Tuning a nanobody against a DsrE family protein

The nanobody in this post covers a mostly helical patch of a DsrE family protein, where acidic side chains and arginines lie among glycines and hydrophobic residues. All structures and outcomes here are computed, and none has been checked by experiment.

The target sequence: MSSKLLVIIASGERETARTGLMYARNALRNGWMEDVKVVFFGPSESLVVEDDEVAGMARDVALAGESFACKAISDREGLSEGIGRLGVKVEYVGSIISNLIKDGYAPMVW

The starting nanobody: QVQLVQSGGGLVQAGGSLRLSCAASVRNFNFTFMGWYRQAPGKQRELVADILSDGYTIYADSGKGRFTISRDNAKNTVYLQMNRLKPEDTAVYYCHALRLRKPPYDAWGQGTQVTVSS

Numbering runs sequentially along each chain and follows no antibody scheme. Each step makes substitutions in the best nanobody so far, the current lead, and is judged against it.

We begin with L100S and R101V in the CDR3 loop. L100 rests against target V49, G82 and L86, while R101 grazes target V49. Following these substitutions, predicted binding is sharply reduced. The variant has no reliable placement on the target, possibly because serine is too small and polar for leucine's hydrophobic site.

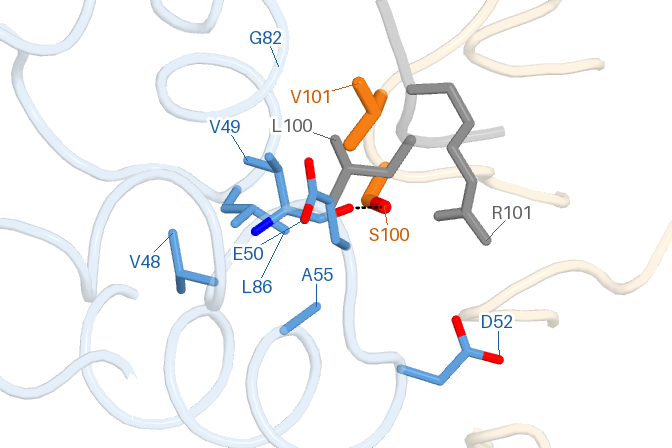
L100S and R101V near target V49, G82 and L86, with old side chains gray, new ones orange and target residues blue. Dashes in these pictures mark polar contacts in a single prediction; the text follows the consensus of the predictions, so the two can differ.

Next come P104L and D106E. P104 lies against target E81, G82 and R85, and D106 forms a salt bridge with that arginine. In the computational screen, the pair is predicted to strengthen binding, so it becomes the current lead. L104 touches target E81 and R85, and E106 keeps the bridge. Elsewhere, I58 gains target G56 and R101 gains target E50, while K102 loses target L79. Removing proline or lengthening the acid may let the loop settle better.

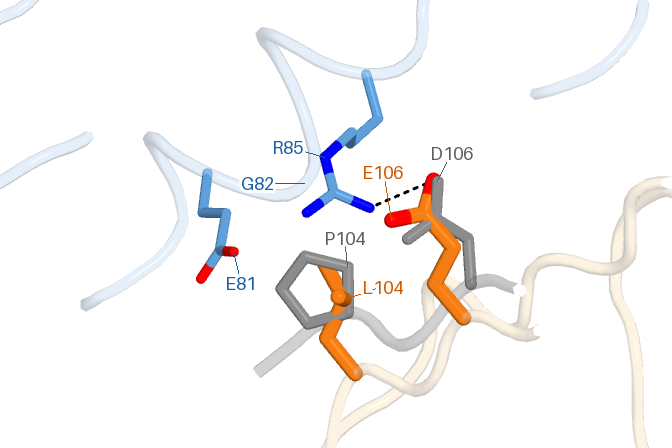
P104L and D106E beside target E81, G82 and R85.

I58D and L100W change a CDR2 residue touching target G56, R59 and D60, and the leucine now resting on target G82 and L86. The modelled interaction loses a great deal of strength against the current lead. No convincing complex forms: aspartate might repel target D60, and tryptophan might be too bulky.

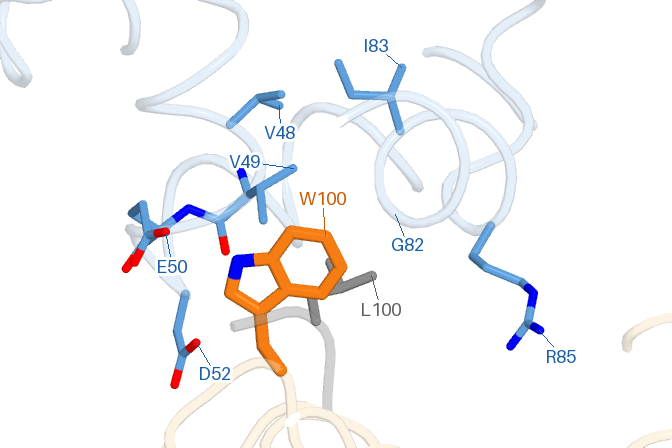
L100W, overlaid on the earlier design's pose, near target V49, G82 and R85.

F33A and K102Y follow. In CDR1, F33 covers target A55, G56, R59 and L86, while K102 in CDR3 hydrogen-bonds to the backbone of target E77. This variant is predicted to be far less able to bind. Its position on the target is uncertain, but alanine would plausibly leave a gap where the ring sat.

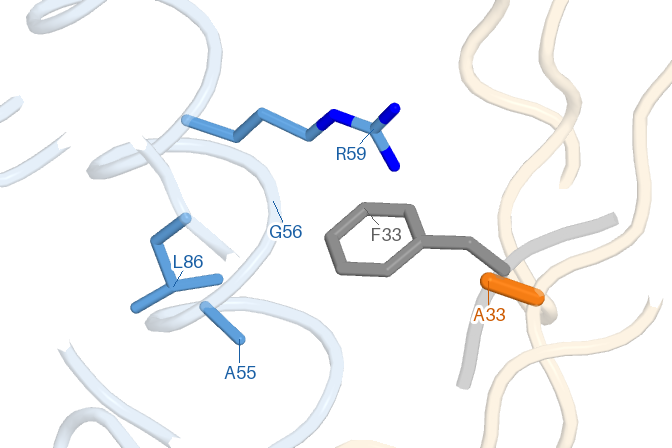
F33A facing target A55, G56, R59 and L86.

F33Y adds a hydroxyl to that same ring, and E106S replaces the salt-bridge partner of target R85. As for this pair, the nanobody ends up binding far worse in the model, with no dependable pose. A buried hydroxyl, the missing charge or both could be responsible.

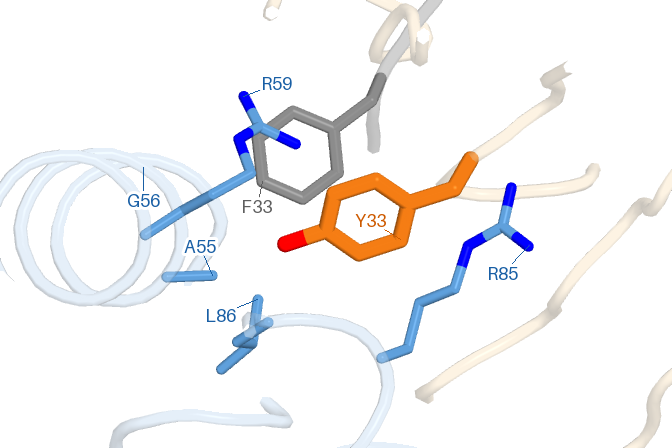
F33Y among target A55, G56, R59, R85 and L86.

I58V shortens the side chain on target G56, R59 and D60. It comes with R101K, where the arginine touches target E50 and pairs with target D52. If both are made, binding is expected to be poorer. V58 no longer reaches target G56, and K101 keeps target E50 but lacks the salt bridge. Either loss could matter.

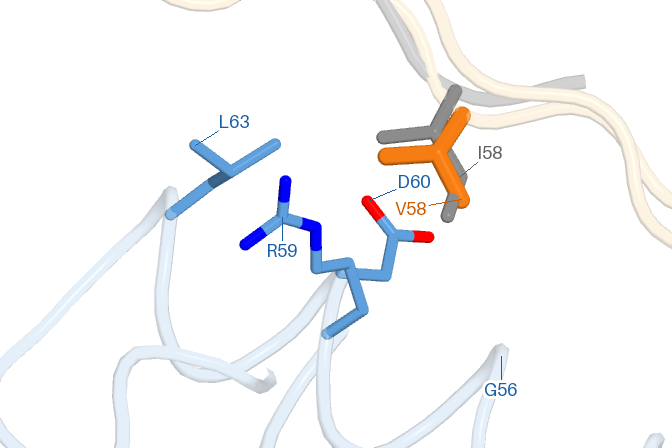
I58V beside target G56, R59, D60 and L63.

L52D and I58F alter two CDR2 residues that touch target G56, with I58 also meeting target R59 and D60. Following the change, computed binding is greatly reduced. The new aspartate only skims target D52, E53 and G56, and F58 moves onto target L63, which nanobody L47 loses. An added acid probably suits these acidic surroundings poorly, and the ring may not fit isoleucine's place.

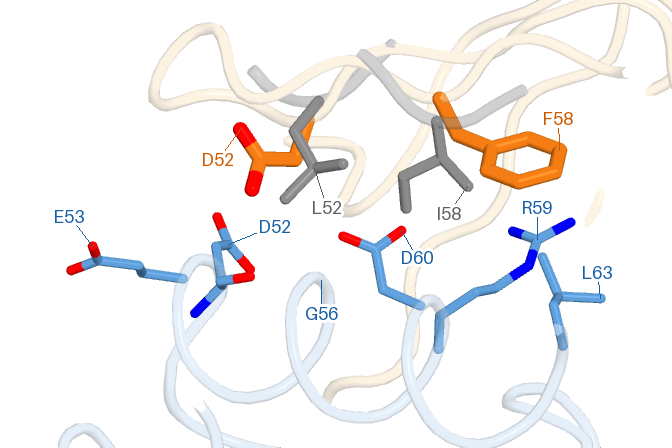
I58F and L52D near target D52, E53, G56 and L63.

L52T replaces the same leucine on target G56, and R101K again replaces the arginine at target E50 and D52. This combination is predicted to strengthen binding, and both substitutions are carried forward. T52 meets target D52, and K101 stays on target E50. Nanobody D54 and Y56 gain target E53 and M57 respectively, though I58 loses target G56. A smaller residue at 52 may help CDR2 settle, but lysine's own effect remains unresolved.

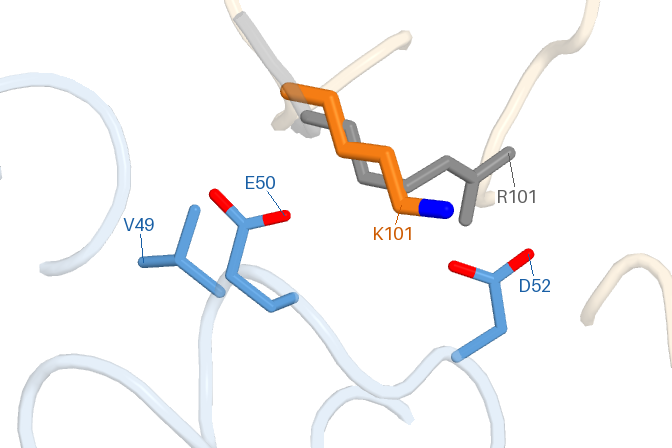
R101K beside target V49, E50 and D52.

Back in CDR3, L98Q and L100W replace one leucine on target R85 and another on target G82 and L86. The predicted interaction is much weaker than the current lead's. Q98 hydrogen-bonds to target R59, W100 lies on target R85 and L86, and K102 loses its bond to target E77. The large ring may displace the loop.

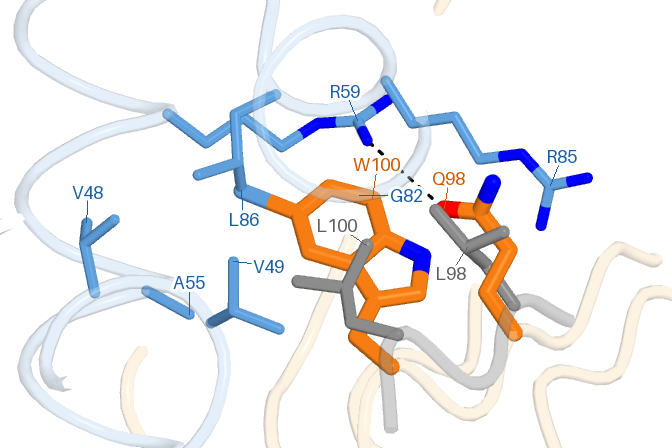
L100W and L98Q near target R59, G82, R85 and L86.

D50T removes a CDR2 salt bridge to target R59, while L100I reshapes the side chain on target G82 and L86. The variant is predicted to be better able to bind and becomes the current lead. T50 hardly reaches target R59, while I100 keeps leucine's contacts and adds target V49. Isoleucine's branching may fit better, and the bridge seems dispensable in this combination.

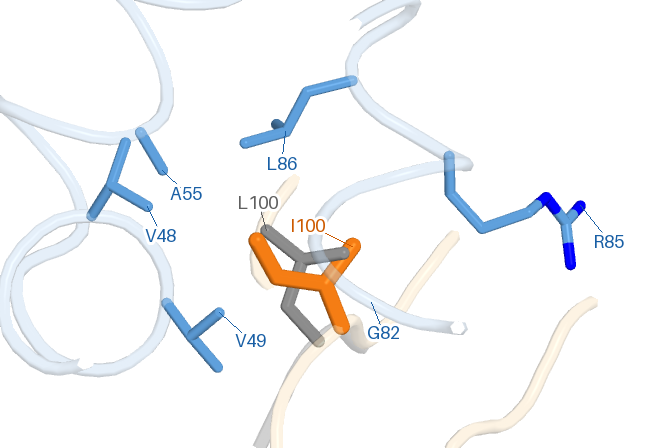
L100I among target V49, G82 and L86.

The next step pairs Y56R with L104A. In CDR2, Y56 hydrogen-bonds to target R25 and D60 and lies over target G56 and M57, while L104 touches target E81. Here the nanobody ends up with far worse predicted binding. A104 keeps its contact. R56 pairs with target D60 but approaches the like-charged target R25, and nanobody T52 and D54 lose contacts with target D52 and E53. This suggests that CDR2 is disturbed.

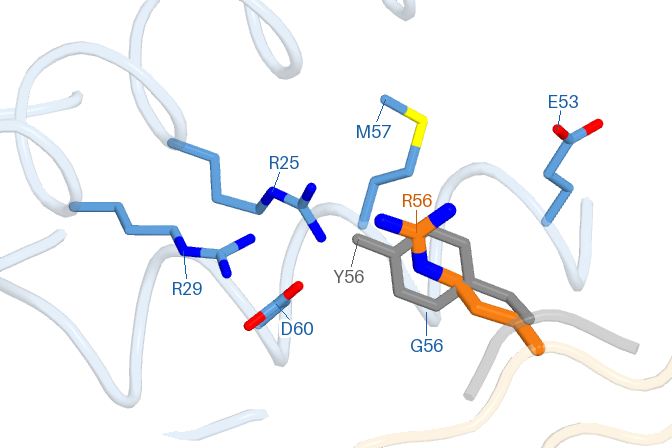
Y56R near target R25, G56, M57 and D60.

K101H and E106Y replace two charged residues. K101 now touches target V49 and E50 and bridges to target D52, while E106 bridges to target R85. If both are made, binding is expected to be far poorer. H101 only brushes target V49 and E50, and Y106 leans on target R85. Losing both salt bridges is the likely cost.

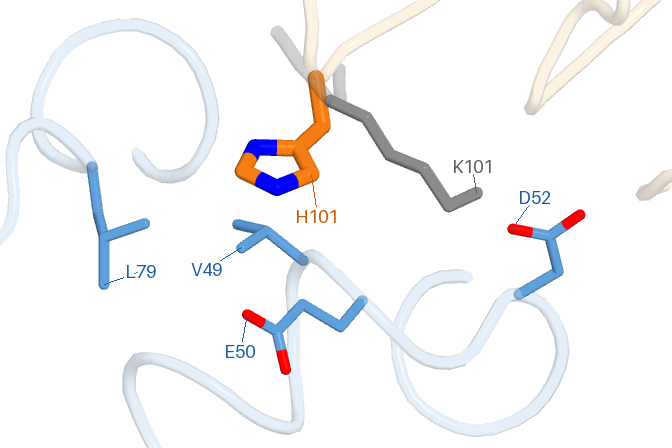
K101H beside target V49, E50 and D52.

Y56W enlarges the ring bonded to target R25 and D60, and I100P replaces the isoleucine on target V49, G82 and L86. Following these substitutions, modelled binding is reduced. P100 keeps those neighbors, and W56 still bonds to target D60 but merely touches target R25. Nanobody T52 and D54 again lose contacts, which a new bond from T32 to target D52 apparently cannot offset.

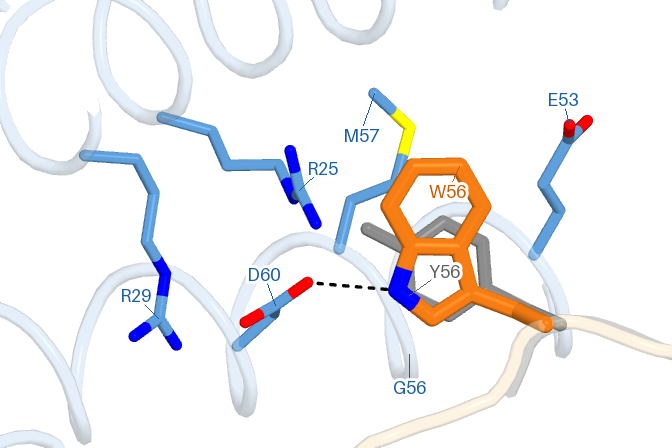
Y56W near target R25, G56, M57 and D60.

Y56R is now paired with L104V, replacing the tyrosine between target R25 and D60 and the leucine on target E81. The screen predicts weaker binding. V104 touches target E81 and R85, while R56 rests on target G56 and M57 without tyrosine's hydrogen bonds, and the neighboring CDR2 contacts slip again. The drop is smaller than with L104A, perhaps because valine preserves more packing.

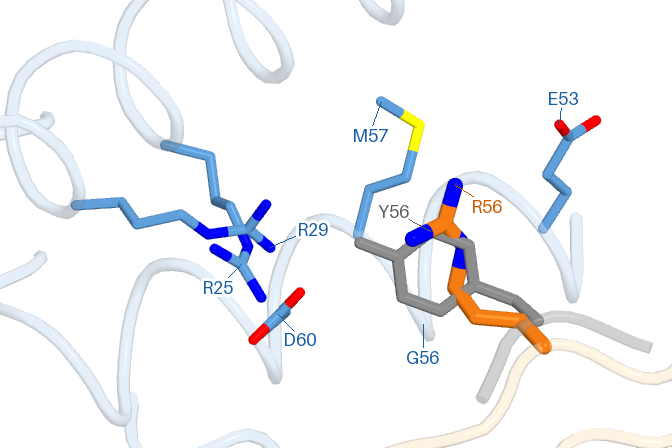
Y56R with target R25, E53, G56, M57 and D60.

T32S trims a CDR1 residue touching target D52, and Y56R again replaces the partner of target R25 and D60. The computed interaction loses much of its strength. S32 scarcely reaches target D52, and although R56 bridges to target D60, the same T52 and D54 contacts disappear. A salt bridge seems a poor replacement for what tyrosine provides.

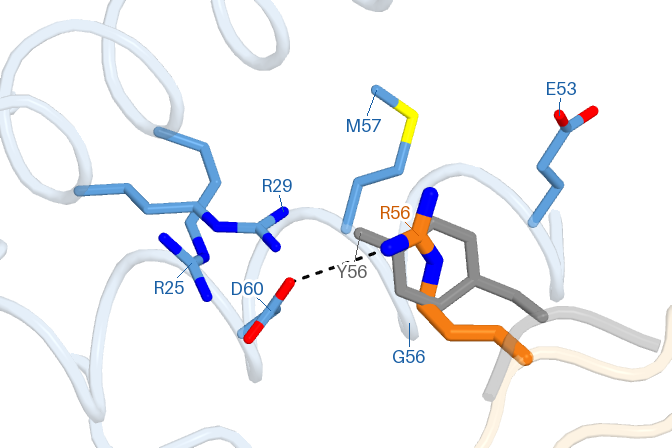
Y56R alongside target R25, R29, M57 and D60.

F33P and S53D replace the ring over target A55, G56, R59 and L86 and a serine hydrogen-bonded to target D52. The variant is predicted to be far less able to bind, and it finds no trustworthy pose. Proline probably cannot fill the ring's space, and the aspartate would face another acid.

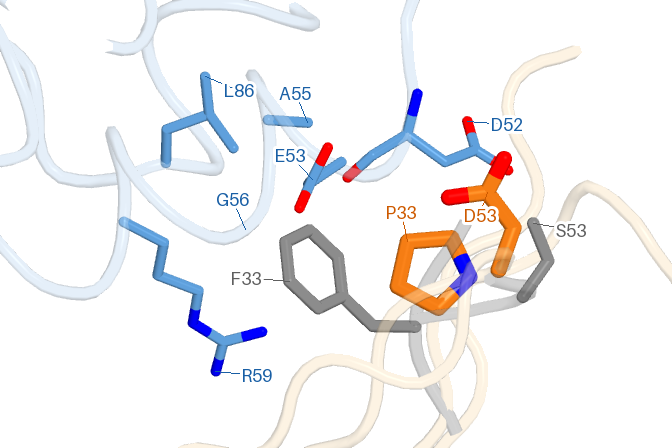
F33P and S53D, overlaid on the earlier design's pose, near target D52, A55, R59 and L86.

Y56K and L98Q change the tyrosine at target R25 and D60 and the leucine on target R85. With these, the nanobody ends up binding far worse in the model. K56 bridges to target D60 but sits near target R25. Q98 bonds to target R59, while the nanobody's framework Y37 loses its own bond there. CDR3 gains contacts, yet T32 and T52 leave target D52. Repulsion and these losses may outweigh the gains.

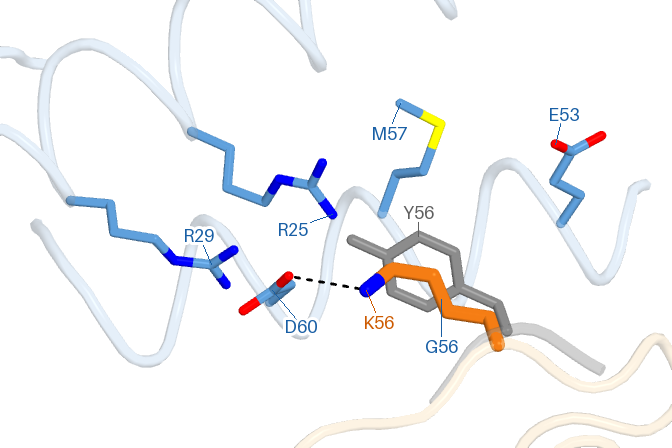
Y56K near target R25, G56, M57 and D60.

F33T and L104N put polar residues in place of the ring on target A55, G56, R59 and L86 and the leucine on target E81. If both are made, binding is expected to be much poorer. No clear docking emerges, as with the other F33 variants, which points toward lost aromatic packing.

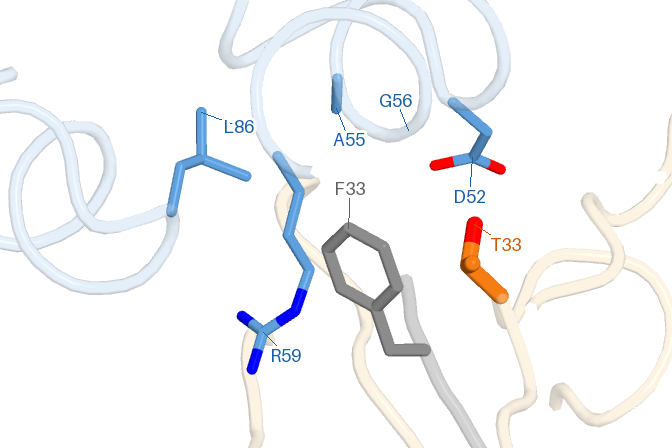
F33T facing target A55, G56, R59 and L86.

D54I replaces an aspartate that touches target D52 and bonds to the backbone of target E53, close to the negative charges of target D51 and E53. I100Q replaces the isoleucine on target V49, G82 and L86. Following the pair, predicted binding is reduced. Q100 keeps those contacts and bonds to the backbone of target V49, but the bonds to target E53 and E77 vanish, and T52 leaves target D52. Those losses may cost more than easing the repulsion saves.

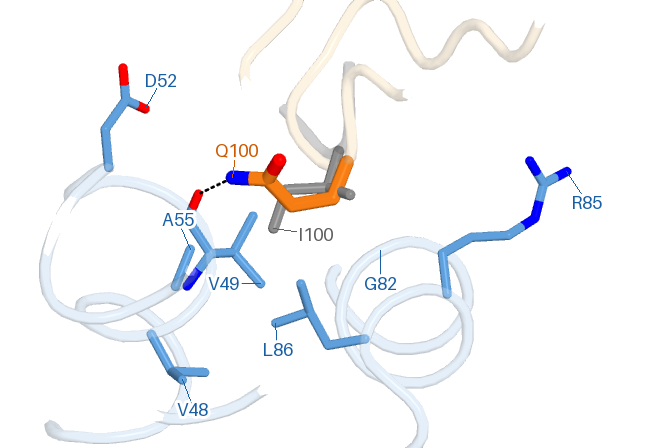
I100Q among target V49, G82 and L86.

The best design overall carries D50T, L52T, L100I, R101K, P104L and D106E. It is predicted to bind far better than the starting nanobody, with a confidently modelled interface.

Its sequence: QVQLVQSGGGLVQAGGSLRLSCAASVRNFNFTFMGWYRQAPGKQRELVATITSDGYTIYADSGKGRFTISRDNAKNTVYLQMNRLKPEDTAVYYCHALRIKKPLYEAWGQGTQVTVSS

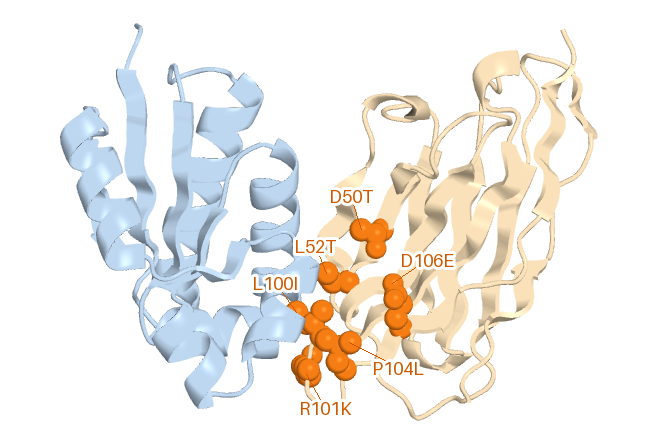
The whole final complex, with the target pale blue, the nanobody pale orange and side chains that differ from the start as orange spheres.

Since substitutions come in pairs, lessons about single positions are inferences. The predictions favor two aromatic anchors: phenylalanine at nanobody position 33, over target A55, G56, R59 and L86, and tyrosine at 56, bonding to both target R25 and D60. Around them, they favor the compact polar residues T32, T52, S53 and D54 at target D52 and E53, with I58 and Y37 at target R59. Position 50 need not be acidic.

In CDR3, the predictions favor medium-sized hydrophobic side chains: I100 on target V49, G82 and L86, L98 on target R85 and L104 on target E81. Complementary charges accompany them, with K101 facing target D52 and E106 facing target R85.

The predictions argue against replacing F33, putting a positive charge at 56, adding acids at 52, 53 or 58, placing a polar or very bulky residue at 100, and giving up both CDR3 salt bridges.